The starting design is a 66-residue minibinder set against 8-oxo-dGTP diphosphatase from Anaerococcus, or possibly one domain of that enzyme. Its first strand pairs with a target strand, its second helix lies along a target helix, and its first helix and the following loop reach a neighbouring patch. All structures and binding outcomes here are computed, and none comes from an assay.

Target sequence: MEILDLYDENRIKTGKTYVRGEKMPENTFRLIVHLLIFDDCGNLLIQKRQKTKSMANLWDITCGGAASTGETSKEAIARELREELGIKLDFTNIRPIITANFKYGFDDFYLVRKNINIDEVKLQEEEVAACKWASFDEVIDLMERERFVRYKKNFIKLLFDLNSDMRVVEI

Starting binder sequence: MLDDDEEEKIEFPVANGNVDYLEISVPESRVAELLAIIDRLDGFRLIGQSEPEPDGHYRNFYLILD

Co-folded model of the target and the binder:
């Protein structure tokens, strides 16, 4: 059971909470965090969703999840990365490069550059089936074969271009 | 309790096209690069920008994702 903070439209915590998966009260907002890790060659670290999850067996960006009650965005993404892939990074001086705003809340997207040794990744078996480095062309190919989470192609292109053209924070 | 389709709309807004807008936050020194990216990509429409933030020298840009 995941319990999340509810925010108002200005992203101020209301002091109310809700159980993830239940109906959200009207005009309340939840926070989900996402991370993309790129290496120095411009490849993205991607994960394969476990067969028991929604969008089962599809490849996805590096990691993500809901911010739990009491967490900041940075605390949530640091925890999700550690839990799902066994990677510990310091997000103290990093802020999301993109926040998607919609009816039910906010999705923060973090972009970082770090050369992770794939042999040091420790998968959370309940959540993550596999992990690998993928080029832009490989991600697009996976999307065209319907083996990737159904992000819009132009959104994925935006993320890769932000990494390549705008030096993201190296950790 | 939400069914799987309703839950997916809440959990995956970008994948399901439920996004109202994107806010992109970049350092002031990188604004020209961001605008060049936006100009060459299809499916984004720049709808506004904020004043520079006091401490971080960051600018925020607001885009519609088609």
């Amino acid at each position: 059971m995941e319990i999340l903070d509810l925010y108002d439209e200005n992203r101020i915590k209301t002091g109310k909470t809700y159980v993830r998966g239940e109906k959200m009260p009207e005009n309340t907002f939840r926070l989900i965090v996402h991370l993309l890790i790129f290496d120095d060659c411009g490849n993205l670290l991607i994960q394969k969703r476990q067969k028991t999850k929604s969008m089962a067996n599809l490849w996805d960006i590096t990691c993500g999840g809901a911010a739990s009650t009491g967490e900041t965005s940075k605390e949530a993404i640091a925890r999700e990365l550690r839990e799902e892939l066994g990677i510990k990074l310091d997000f103290t001086n990093i802020r999301p490069i993109i926040t998607a705003n919609f009816k039910y809340g906010f999705d923060d997207f973090y972009l970082v550059r770090k050369n992770i040794n794939i042999d040091e990744v420790k998968l959370q078996e309940e959540e993550v089936a596999a992990c690998k480095w993928a080029s832009f062309d490989e991600v697009i190919d996976l999307m065209e074969r319907e083996r990737f989470v159904r992000y819009k192609k132009n959104f994925i292109k935006l993320l890769f271009d932000l990494n390549s053209d705008m030096r993201v924070v190296e950790i | 309790m939400l069914d799987d389709d309703e839950e997916e709309k809440i959990e995956f807004p970008v994948a399901n096209g439920n996004v109202d807008y994107l806010e992109i936050s970049v350092p002031e020194s990188r604004v020209a690069e961001l605008l060049a990216i936006i100009d060459r990509l299809d499916g984004f429409r720049l709808i506004g920008q904020s004043e520079p933030e006091p401490d971080g020298h960051y600018r925020n840009f607001y885009l519609i994702l088609d």

The paired strand, binder Asp20 to Asn25's starting counterpart Ser25, makes backbone hydrogen bonds to target Asn101, Thr99 and Ile97. Binder Val14 and Leu22 supply hydrophobic contacts near target Phe155. Each candidate carries replacements in the binder and is compared with the parent sequence, the best design up to that point.

The predicted binding verdict on p.Glu8Asp is steady. In the first helix, Glu8 rests against target Met55 and forms a salt bridge with target Arg150. The shorter aspartate only grazes Arg150, which suggests that those contacts contribute little. The parent sequence stays.

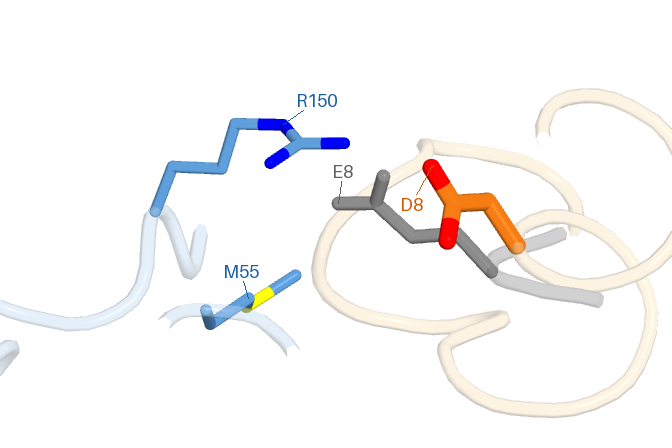
The p.Glu8Asp site with target Met55 and Arg150, showing the old side chain in gray, the new one in orange and target residues in blue. Throughout, dashed lines are the polar contacts of just the one model drawn; a bond that most other predictions lack is treated as absent in the text.

Here is what p.Val26Ile does in the model: it leaves affinity about the same. This first-strand residue keeps its contact with target Met166, and the extra carbon reaches target Ile97. The added contact brings no clear benefit, so valine remains.

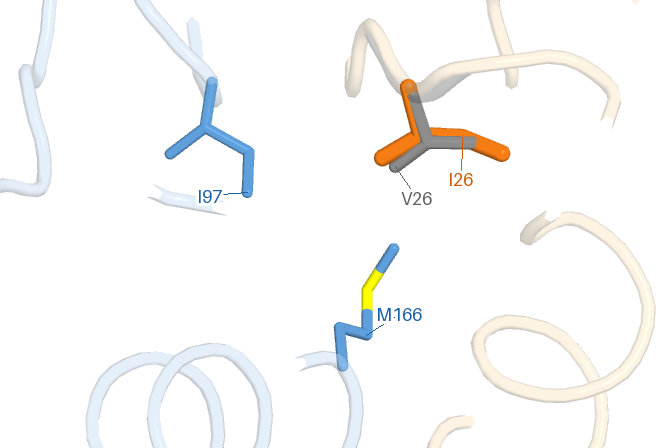
The p.Val26Ile site with target Ile97 and Met166.

With p.Asn16Trp, p.Glu23Ile, p.Leu41Met and p.Gly43Thr together, the predicted complex weakens greatly. Trp16 skims target Arg150 as asparagine does, and Ile23 keeps the backbone pairing with target Thr99. In the loop after the second helix, Met41 adds target Asn154 to leucine's contacts with Lys157 and Leu158. Thr43 hydrogen-bonds to that same Asn154, while binder Asp42 loses its backbone bond to it. A disturbed loop is plausible, but no single replacement can be blamed. The set is dropped.

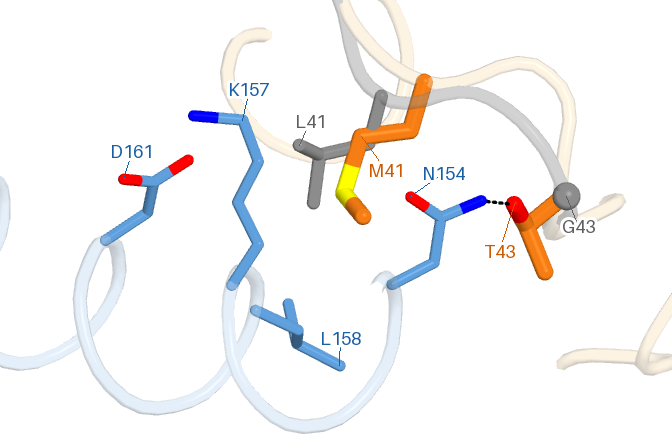
The p.Leu41Met and p.Gly43Thr sites with target Asn154, Lys157, Leu158 and Asp161.

The predicted change in binding for p.Glu8Trp is negligible. Tryptophan lies against target Met55 but cannot form the salt bridge to target Arg150. As with aspartate, that bridge appears dispensable. Glu8 stays.

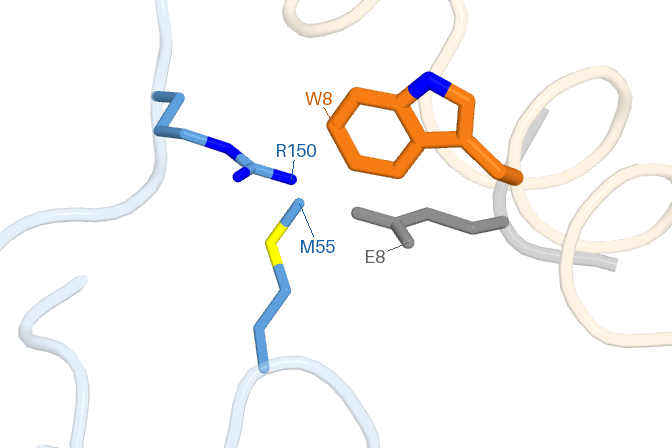
The p.Glu8Trp site with target Met55 and Arg150.

Modelled binding with p.Val14Met holds. In the loop before the first strand, both side chains meet target Phe109, Tyr151 and Phe155. This aromatic cluster seems to accept either hydrophobic residue without rewarding extra length, and valine is kept.

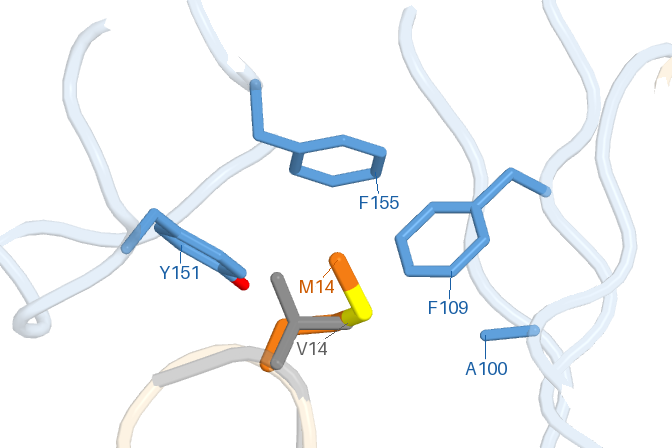
The p.Val14Met site with target Ala100, Phe109, Tyr151 and Phe155.

The predicted binding verdict on p.Asn18Ile is improved. Asn18, in the same loop, hardly reaches target Phe102, whereas isoleucine settles against it. Covering an aromatic ring with a nonpolar side chain in place of a polar amide probably explains the gain. This candidate becomes the parent sequence.

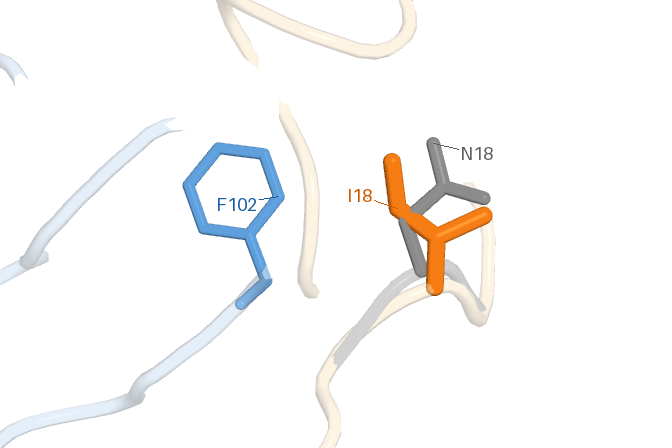
The p.Asn18Ile site with target Phe102.

Here is what p.Glu8Asp, p.Glu11Asp, p.Phe12His and p.Tyr58His do together: they leave predicted affinity about level. Asp8 exchanges the bridge to target Arg150 for a hydrogen bond to target Ser54. Asp11 keeps the bridge to target Arg20 and adds Arg30. His12 retains target Met55, gives up Arg49 and hydrogen-bonds to Asp60. On the third strand, His58 adds a hydrogen bond to the existing contact with target Arg95. Binder Ile10, however, loses its backbone bond to target Arg30. The gains and losses may offset each other, and nothing is carried forward.

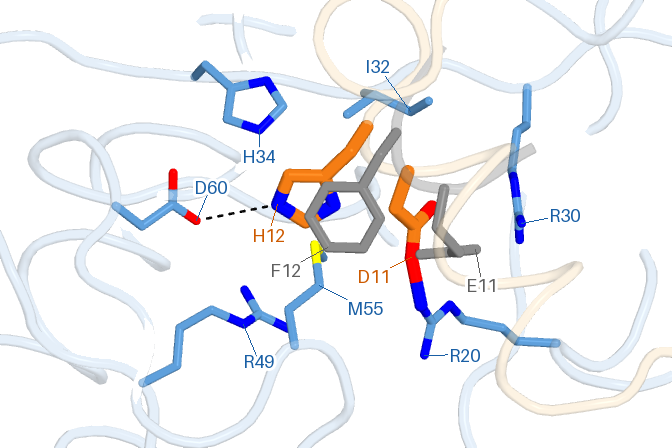
The p.Phe12His and p.Glu11Asp sites with target Arg20, Arg30, Ile32, His34, Arg49, Met55 and Asp60.

With p.Glu7Gln, p.Ile10Leu, p.Phe12His and p.Ser25Asn together, the predicted complex strengthens. Gln7 remains peripheral. Leu10 keeps target Tyr104 and reaches Met24, though the backbone bond to target Arg30 goes. His12 stays against target Met55 without Arg49, and Asn25 preserves serine's bonds to target Arg95 and Ile97. Nearby, binder Glu11 gains a salt bridge to target Arg30, binder Pro13 meets target Ile32, and binder Ala15 meets target Tyr151. The first helix and its loop may be better seated, although no replacement is isolated as the cause. All four enter the parent sequence.

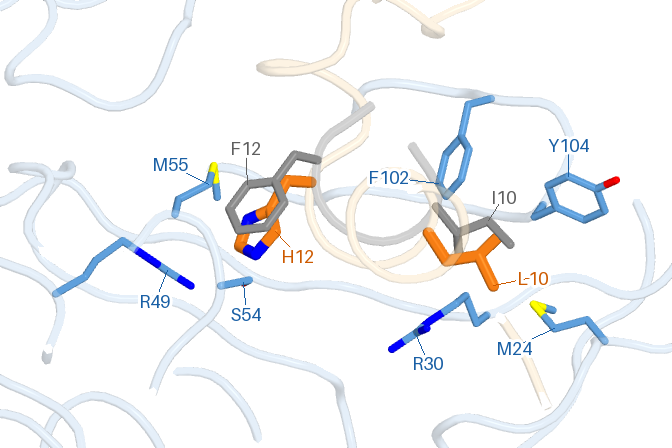
The p.Ile10Leu and p.Phe12His sites with target Met24, Arg30, Arg49, Ser54, Met55, Phe102 and Tyr104.

The predicted change in binding for p.Asp5Glu is essentially none. Neither acid makes a lasting target contact from this spot in the first helix, so the extra length presumably has nothing to act on. Asp5 stays.

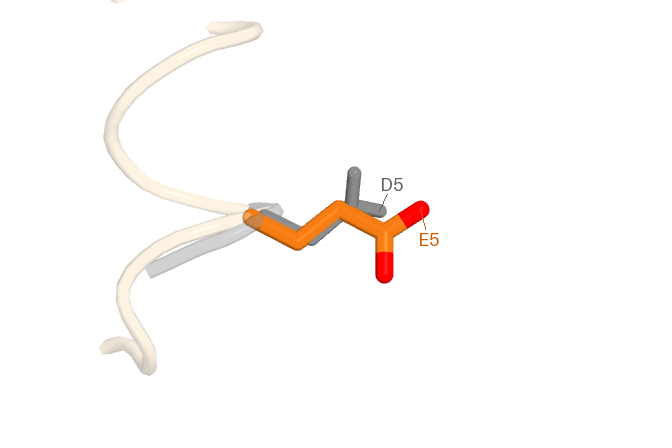
The p.Asp5Glu site, with no target residue near enough to be drawn.

Modelled binding with p.Asn16Phe holds. In the current parent sequence, loop residue Asn16 hydrogen-bonds to target Arg150, and phenylalanine lies against that arginine instead. Binder Glu8 and Glu11 lose their bridges to target Arg150 and Arg30, respectively, while binder Leu10 gains a backbone bond to Arg30. The exchange looks even, and asparagine is retained.

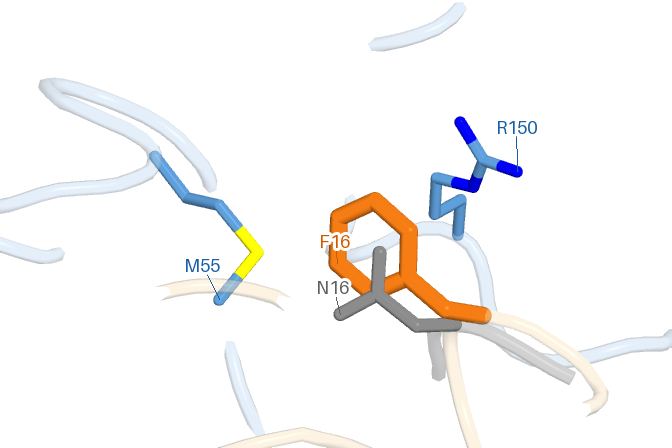
The p.Asn16Phe site with target Met55 and Arg150.

The predicted binding verdict on p.Gly43Arg is worsened. Glycine only brushes target Asn154, while arginine makes fuller contact. Farther away, binder Glu11, Pro13 and Ala15 lose their respective contacts with target Arg30, Ile32 and Tyr151. This loop may need glycine's small size or backbone freedom, an inference that also fits the earlier candidate containing Thr43. Glycine stays.

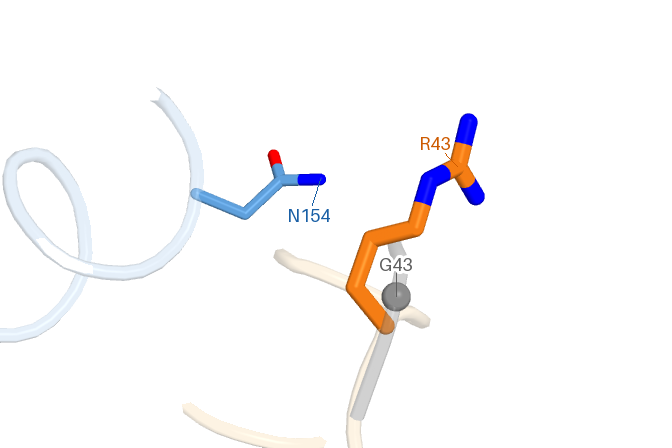
The p.Gly43Arg site with target Asn154.

Here is what p.Ile37Leu does in the model: it keeps affinity roughly unchanged. From the second helix, leucine still meets target Asp161, Leu162 and Asp165 but misses Met166. Binder Ile24 shifts from target Ile97 and Ile98 to Leu158, and binder Arg40 loses its bridge to target Asp161. The surface seems to tolerate modest hydrophobic rearrangement. Ile37 is kept.

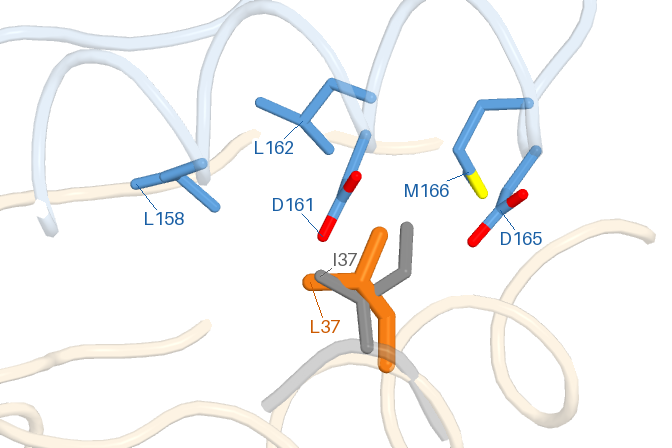
The p.Ile37Leu site with target Leu158, Asp161, Leu162, Asp165 and Met166.

With p.Glu8Gly, p.Glu11Ile, p.Leu34Ala and p.Leu65Ile together, the predicted complex weakens. The binder shifts position. Gly8 trades target Met55 and Arg150 for a backbone bond to target Tyr18, and Ile11 trades salt bridges with target Arg20 and Arg30 for a backbone bond to Arg30. In the second helix, Ala34 nearly loses target Met166, while third-strand Ile65 leaves target Phe155. Losing both charge pairing and hydrophobic cover could explain the decline, but their shares cannot be separated. The parent sequence stands.

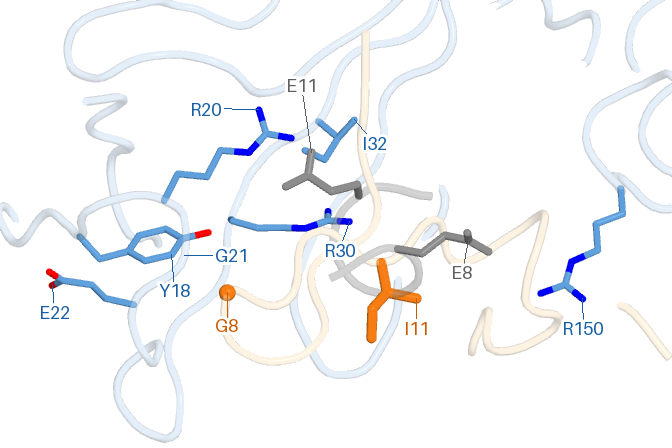
The p.Glu11Ile and p.Glu8Gly sites with target Tyr18, Arg20, Gly21, Glu22, Arg30, Ile32 and Arg150.

The predicted change in binding for p.Glu33Ala is minimal. This second-helix glutamate only skirts target Asp165 and Met166, and alanine only skirts Asp165. Binder Leu34 and Ile37 also lose touch with target Met166, suggesting some slack at this edge. Glu33 remains.

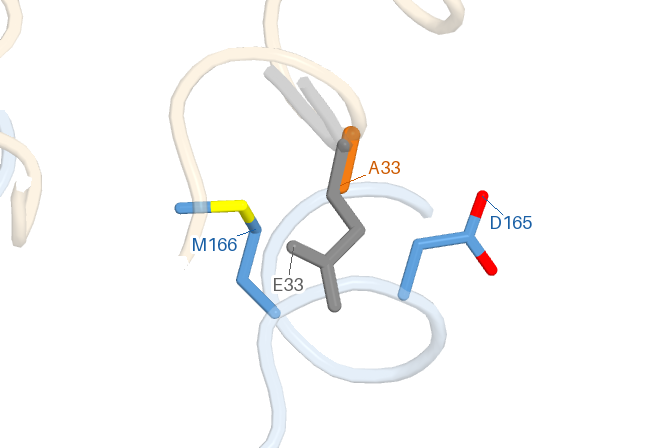
The p.Glu33Ala site with target Asp165 and Met166.

Modelled binding with p.Leu10Val, p.Pro13Val, p.Ile24Met and p.Ile37Arg together worsens greatly. The binder sits in a shifted position. Val10 leaves target Met24 and Tyr104 for Phe102 and a backbone bond to Arg30. Val13 keeps target Phe102 but loses Ile32 and Asp107, and Met24 of the binder exchanges target Ile97 for Leu162. Arg37 forms a salt bridge with target Asp165 but gives up isoleucine's broad contact along that helix. The new charge pair apparently cannot make up for the disrupted fit, though the damage cannot be assigned to one replacement. None is adopted.

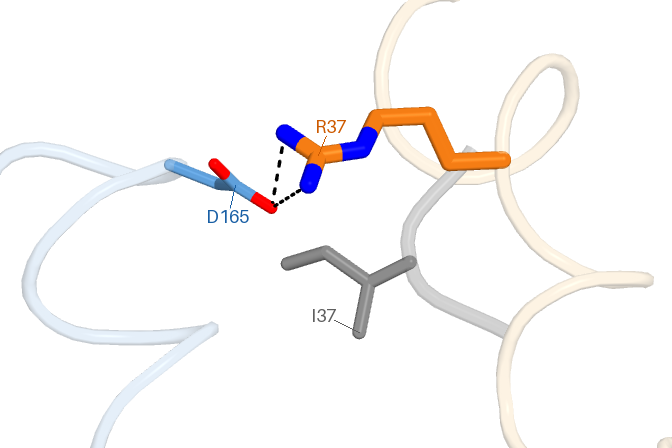
The p.Ile37Arg site with target Asp165, with the old binder overlaid on the new pose.

The predicted binding verdict on p.Arg40Lys is steady. Arg40, in the second helix, forms salt bridges with target Asp161 and Asp165, whereas lysine holds no lasting contact. Those bridges therefore seem to add little. Arginine stays.

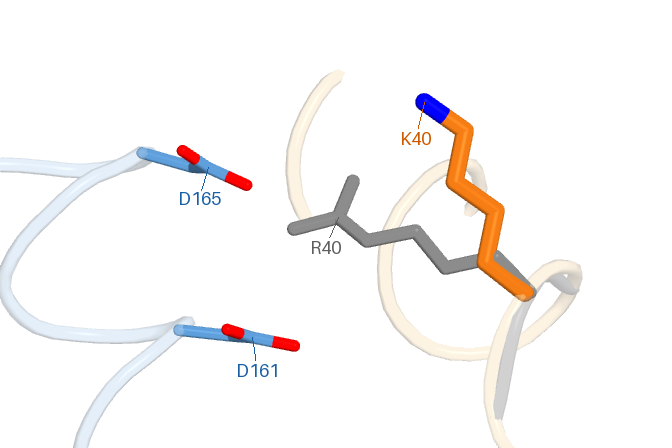
The p.Arg40Lys site with target Asp161 and Asp165.

The best design overall carries p.Glu7Gln, p.Ile10Leu, p.Phe12His, p.Asn18Ile and p.Ser25Asn. It is predicted to bind better than the start, with a confidently modelled interface.

Final binder sequence: MLDDDEQEKLEHPVANGIVDYLEINVPESRVAELLAIIDRLDGFRLIGQSEPEPDGHYRNFYLILD

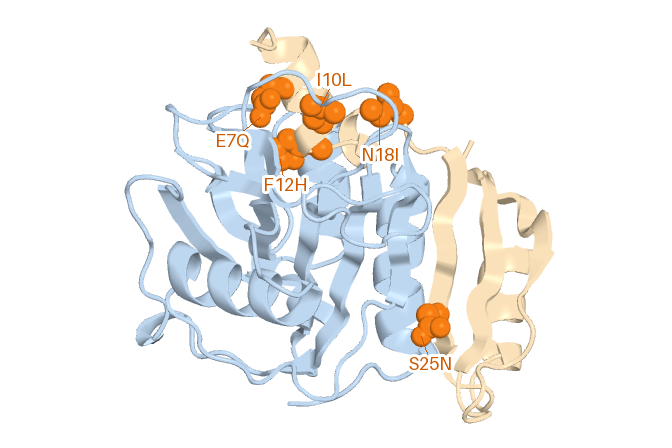
The whole final complex, with the target in pale blue, the binder in pale orange and side chains that differ from the start as orange spheres.

For this target, the predictions favor a binder strand paired with target Ile97 to Asn101 and flanked by hydrophobic contacts. The clearest single gain is a nonpolar side chain at binder position 18, against target Phe102. Binder position 14 takes valine or methionine against the aromatic cluster, position 37 takes isoleucine or leucine beside target Leu162, and binder Leu22 covers target Ile98, Ala100 and Phe155 in both the starting and final designs. Binder Leu10, Pro13, Ile24 and an acid at position 11, facing target Arg20 and Arg30, are worth keeping, though that evidence comes from grouped replacements. The salt bridges from binder positions 8 and 40 appear optional. The predictions argue against enlarging binder Gly43 and against replacing several well-seated residues at once, even when a new hydrogen bond or salt bridge forms.